Engineer: An exposed strand offers a binder backbone hydrogen bonds, but its side chains mix greasy and polar groups. How does a nanobody suit such a site on this TNase-like domain-containing protein from Alphaproteobacteria?

The target is: MRLFGIDAPEMDHPYGKQAKWAMVKLCKGHLITAEIVDEDAHGRTVARCLLPDGRDLSAELVKQGLALDWPKYSGGKYRGLETEGVRKKLWRAAVRQQGRAELWDKYPTAQQRRDNS

The starting nanobody is: QVQLQESGGGLEQPGGSLRLSCATSGVTFIFDAMGWYRQAPGKQRELVATFYSSGRKKYADFVEGRFTISRDNAKNTVYLQMNGLRPEDTAVYYCHATRINRPIGIKFIYWGQGTQVTVSS

Analyst: All structures and binding outcomes here are computed, not measured. Numbering runs sequentially along each chain, without an antibody scheme. The binder's CDR3 loop pairs backbone to backbone with target I32, A34 and I36, while its framework W111 hydrogen-bonds to target E35. Substitutions always go into the best binder so far, the template.

Engineer: Binder G105, K107 and I109 make that pairing, and Y110 rests against target I36. Does binding rise after G105->Y, K107->N, I109->K and Y110->M?

Analyst: No, predicted binding falls sharply, and no reliable pose emerges. Changing all three pairing residues may disturb the strand, but no single substitution can be blamed.

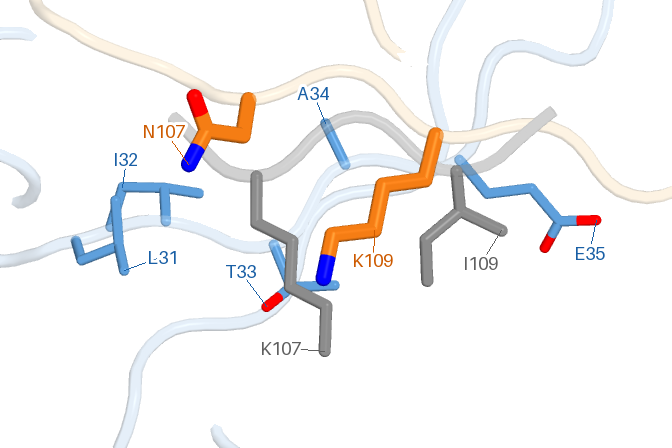
I109->K and K107->N beside target L31 to E35, with old side chains gray, new ones orange and target residues blue. The close-ups each come from a single predicted structure, whose polar contacts are dashed; the text goes by what most predictions agree on, which may be fewer bonds.

Engineer: Binder F108, within that same stretch, touches target A34. Do G105->N, K107->S, F108->I and Y110->F bring stronger binding than the template's?

Analyst: No, modelled binding weakens greatly. The mutant cannot be placed with confidence, so contacts offer no explanation.

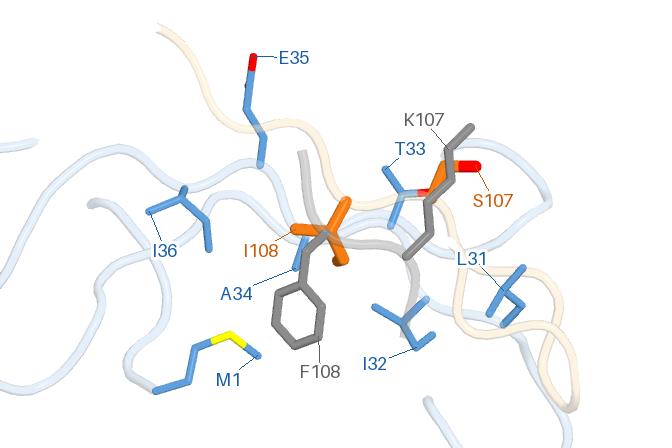
K107->S and F108->I, overlaid on the template's pose, near target M1 and L31 to I36.

Engineer: Binder I104 has no steady contact, and G105 meets target I32 through backbone alone. With I104->A and G105->L, is binding tighter or looser?

Analyst: Tighter, by prediction, and this mutant becomes the template. L105 keeps the hydrogen bond and adds packing against target loop residues G29 and H30. A104 makes no lasting contact, so leucine's added surface is a plausible cause, though the substitutions are not tested separately.

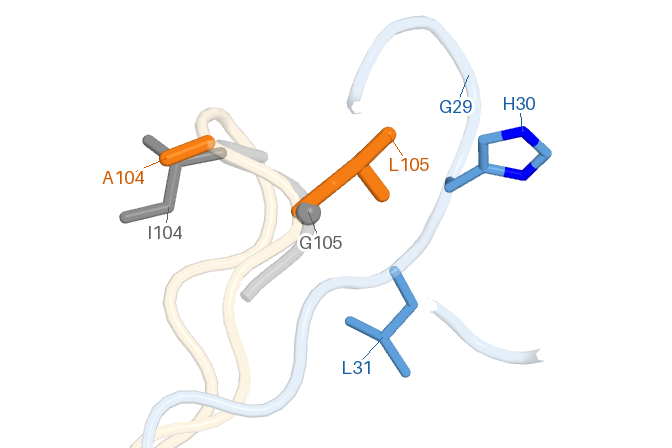
G105->L and I104->A with target G29, H30 and L31.

Engineer: Alongside L105 on that loop, binder I106 grazes target M1, L31, I32 and A34, K107 pairs with the strand, and I109 touches target T33. Do L105->Y, I106->E, K107->R and I109->M make a worse binder?

Analyst: Yes, it is predicted to bind far worse, with no dependable pose. Glutamate may be unwelcome among the nonpolar neighbours of position 106, though it is only one of four changes.

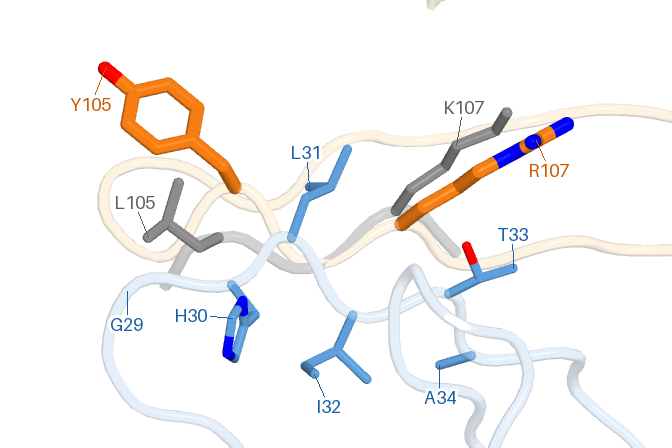
L105->Y and K107->R, overlaid on the template's pose, along target G29 to A34.

Engineer: How does L105->S, I106->R, F108->P and Y110->V rank as a set? The old residues line the site from target G29 to I36.

Analyst: Far below the template in predicted binding, without a credible pose. Proline lacks a backbone NH and fits strands poorly, which could contribute.

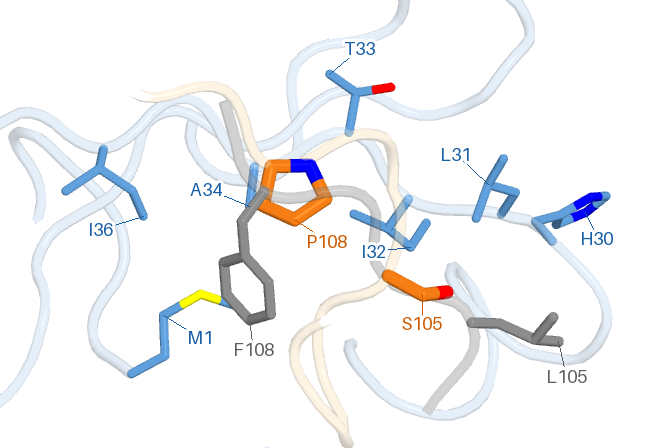
L105->S and F108->P, overlaid on the template's pose, near target H30, A34 and I36.

Engineer: Binder S53, N101 and A104 lack steady contacts, while I109 leans on target T33. Do S53->I, N101->D, A104->M and I109->V favour or disfavour binding?

Analyst: Neither, as computed, so the template stays. The first three positions still make no steady contact. V109 keeps its backbone bonds but loses target T33, which binder K107 picks up. Valine, branched like isoleucine, probably preserves the strand's shape.

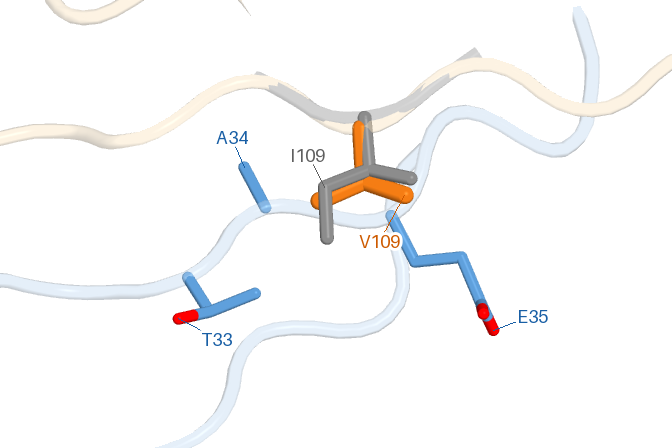
I109->V beside target T33, A34 and E35.

Engineer: Take L105->W, I106->L, F108->V and I109->V, whose old side chains lie along the target's loop, T33 and A34. Does binding rise?

Analyst: No, it falls steeply in the prediction, leaving the pose uncertain. All four remain hydrophobic, which suggests that greasiness without the fitting shape is insufficient.

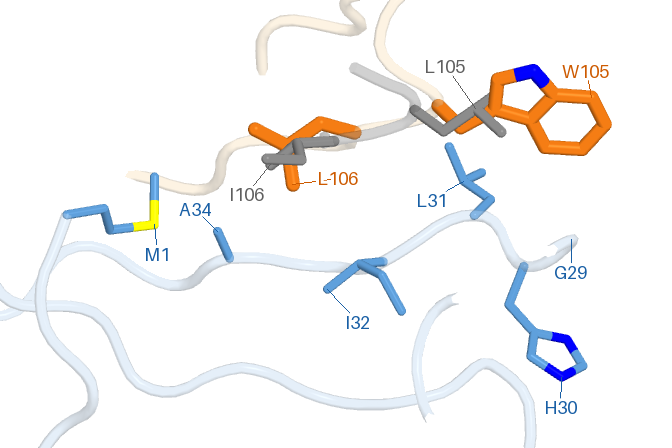
L105->W and I106->L near target M1, G29 to I32, and A34.

Engineer: Do L105->F, I106->M, I109->V and Y110->T strengthen binding? They alter the contacts with target G29, H30, T33 and I36.

Analyst: No, expected binding is much weaker, and no trustworthy pose results. Since V109 is tolerated in another mutant, suspicion leans toward the other three or the combination.

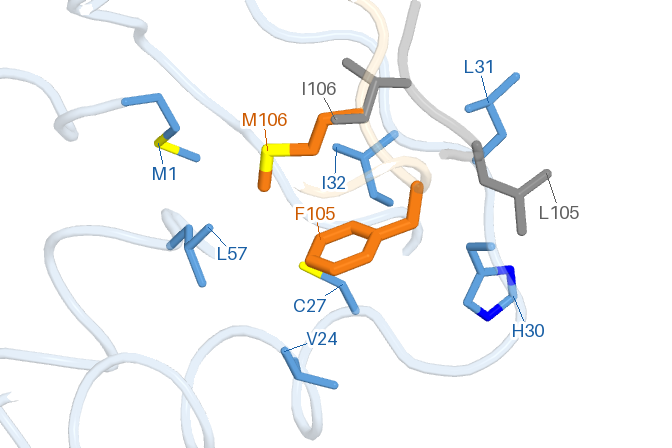
L105->F and I106->M among target M1, V24, C27, H30 to I32, and L57.

Engineer: Binder S54, T98 and R99 have no stable contacts, and F108 lies against target A34. Does a mutant with S54->D, T98->V, R99->H and F108->Y bind more tightly or more loosely?

Analyst: More tightly, as modelled, and all four enter the template. Y108 still touches target A34 and the others gain no steady partner, so the contacts do not explain the improvement. An effect on CDR3's conformation is possible.

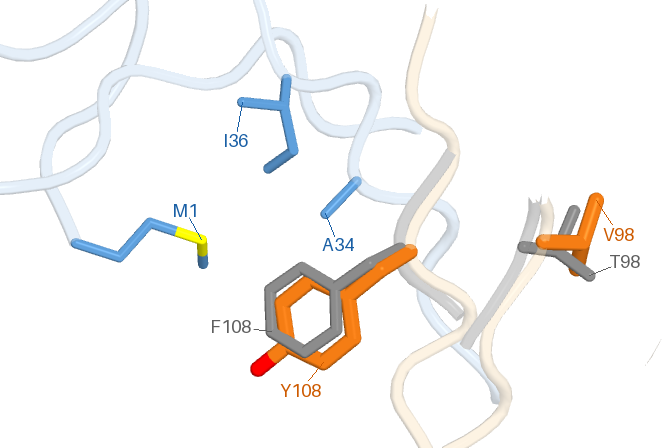
F108->Y and T98->V with target M1, A34 and I36.

Engineer: Binder L105 covers target G29 and H30, and I109 now meets target T33 and E35. Is the binder worse after L105->R and I109->A?

Analyst: Yes, far worse by prediction. Backbone pairing survives, and R105 hydrogen-bonds to the backbone of target G29, but leucine's packing goes. A109 loses target T33, and binder W111 lets go of target E35. The new polar bond apparently cannot repay those losses.

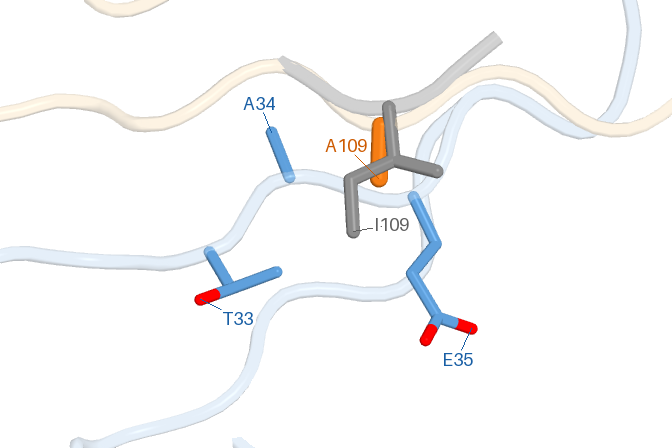
I109->A beside target T33, A34 and E35.

Engineer: Where do S53->I, D54->S, L105->R and I109->T rank? They replace those same two packing residues and two without steady contacts.

Analyst: Far below the template in computed binding. R105 again bonds to target G29 without packing, and T109 retains only backbone bonds. Threonine is branched but polar, so lost nonpolar contact at both positions may be responsible.

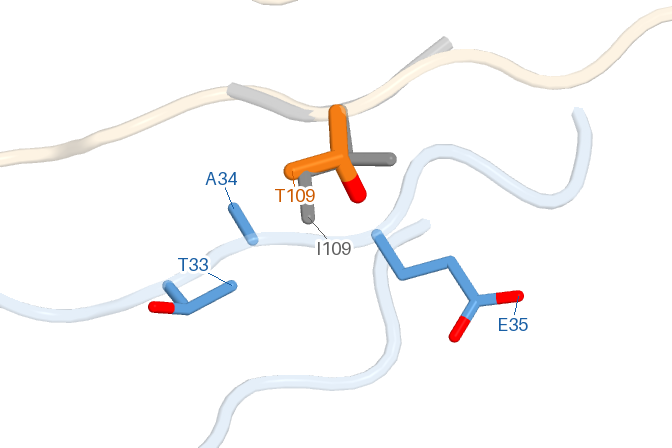
I109->T beside target T33, A34 and E35.

Engineer: Binder I106 brushes the site, while Y108, I109 and Y110 cover target T33 to I36. Do I106->R, Y108->I, I109->F and Y110->E favour or disfavour binding?

Analyst: They strongly disfavour predicted binding, and placement is unreliable. Two new charges where hydrophobic target residues lie nearby could be costly.

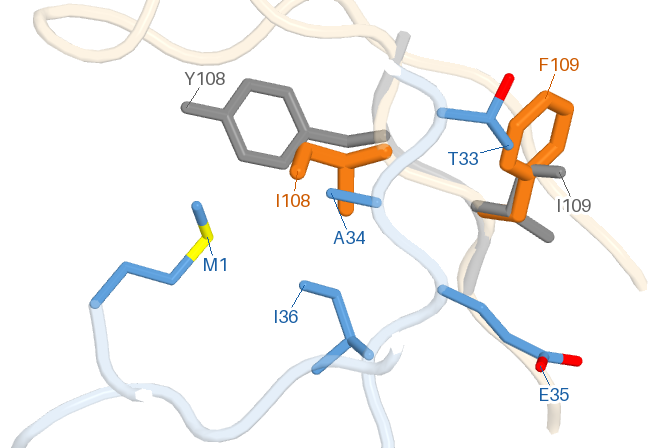
I109->F and Y108->I, overlaid on the template's pose, near target M1 and T33 to I36.

Engineer: Does binding rise after I106->W, K107->Q, Y108->M and I109->Y? The old residues run along target L31 to I36, with K107 against target T33.

Analyst: No, modelled binding drops a long way. Larger rings might crowd the paired strands, but without a convincing pose that is conjecture.

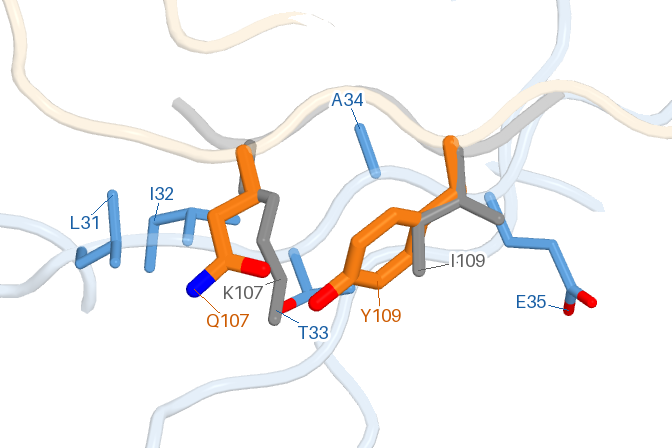
I109->Y and K107->Q, overlaid on the template's pose, along target L31 to E35.

Engineer: Do L105->F and I109->F give stronger binding? They replace the aliphatic side chains on target G29, H30, T33 and E35.

Analyst: No, predicted binding weakens greatly. F105 keeps target H30 but loses G29, F109 keeps isoleucine's partners, and the backbone bonds remain. That hardly explains so large a drop; flat rings may simply fit less well.

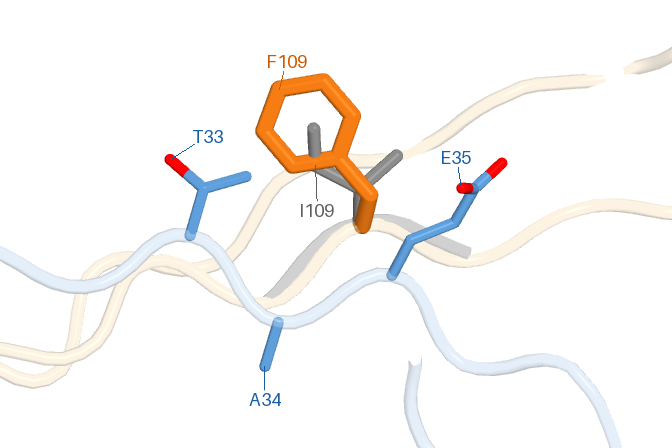
I109->F beside target T33, A34 and E35.

Engineer: Is binding tighter or looser with L105->P, I106->V, K107->Q and I109->L? L105 holds the target's loop, I106 skims the surface, and K107 and I109 share target T33.

Analyst: Much looser, as computed. V106 packs against target I32, Q107 touches target L31 and hydrogen-bonds to T33, and L109 retains the old contacts. P105, however, loses the loop packing and restricts the backbone, which may outweigh those additions.

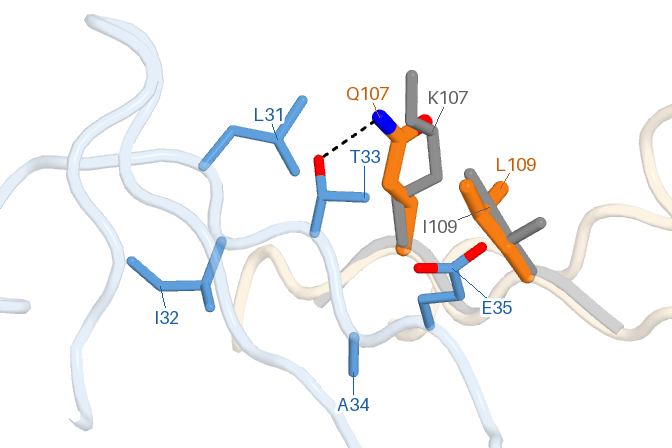
K107->Q and I109->L along target L31 to E35.

Engineer: With L105 on target G29 and H30, and Y108 on target A34, do L105->Y and Y108->M make a worse binder?

Analyst: Yes, it is expected to bind worse. Y105 trades target G29 for L31, and M108 shifts from target A34 to I36. Either displaced contact might account for it.

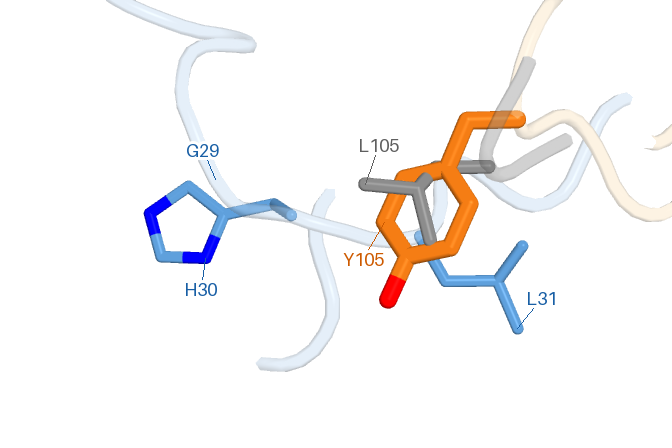
L105->Y beside target G29, H30 and L31.

Engineer: Which design comes out best overall?

Analyst: The one carrying S54->D, T98->V, R99->H, I104->A, G105->L and F108->Y. It is predicted to bind better than the start, with moderate confidence in its interface, where binder Q1 also touches target E39.

Its sequence is: QVQLQESGGGLEQPGGSLRLSCATSGVTFIFDAMGWYRQAPGKQRELVATFYSDGRKKYADFVEGRFTISRDNAKNTVYLQMNGLRPEDTAVYYCHAVHINRPALIKYIYWGQGTQVTVSS

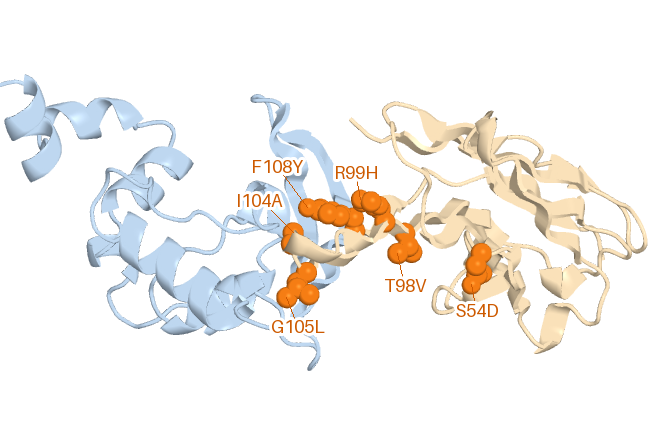
The final complex, with the target pale blue, the binder pale orange and side chains that differ from the start as orange spheres.

Engineer: What does this target want from a binder?

Analyst: The predictions favour a CDR3 strand whose positions 105, 107 and 109 pair with the backbone of target I32, A34 and I36. Pairing alone seems insufficient, since several poor mutants keep it. They favour leucine at 105 against target G29 and H30, and isoleucine at 109 across target T33 and E35, with valine tolerated in one setting. The best design also keeps I106 and K107, with aromatic residues at 108, 110 and 111 against target A34, I36 and E35 respectively.

They disfavour mutants with aromatic or polar side chains at 105 or 109, proline in this stretch, or wholesale rewriting of positions 105 to 110. Because the substitutions come in groups, each single-position preference remains an inference.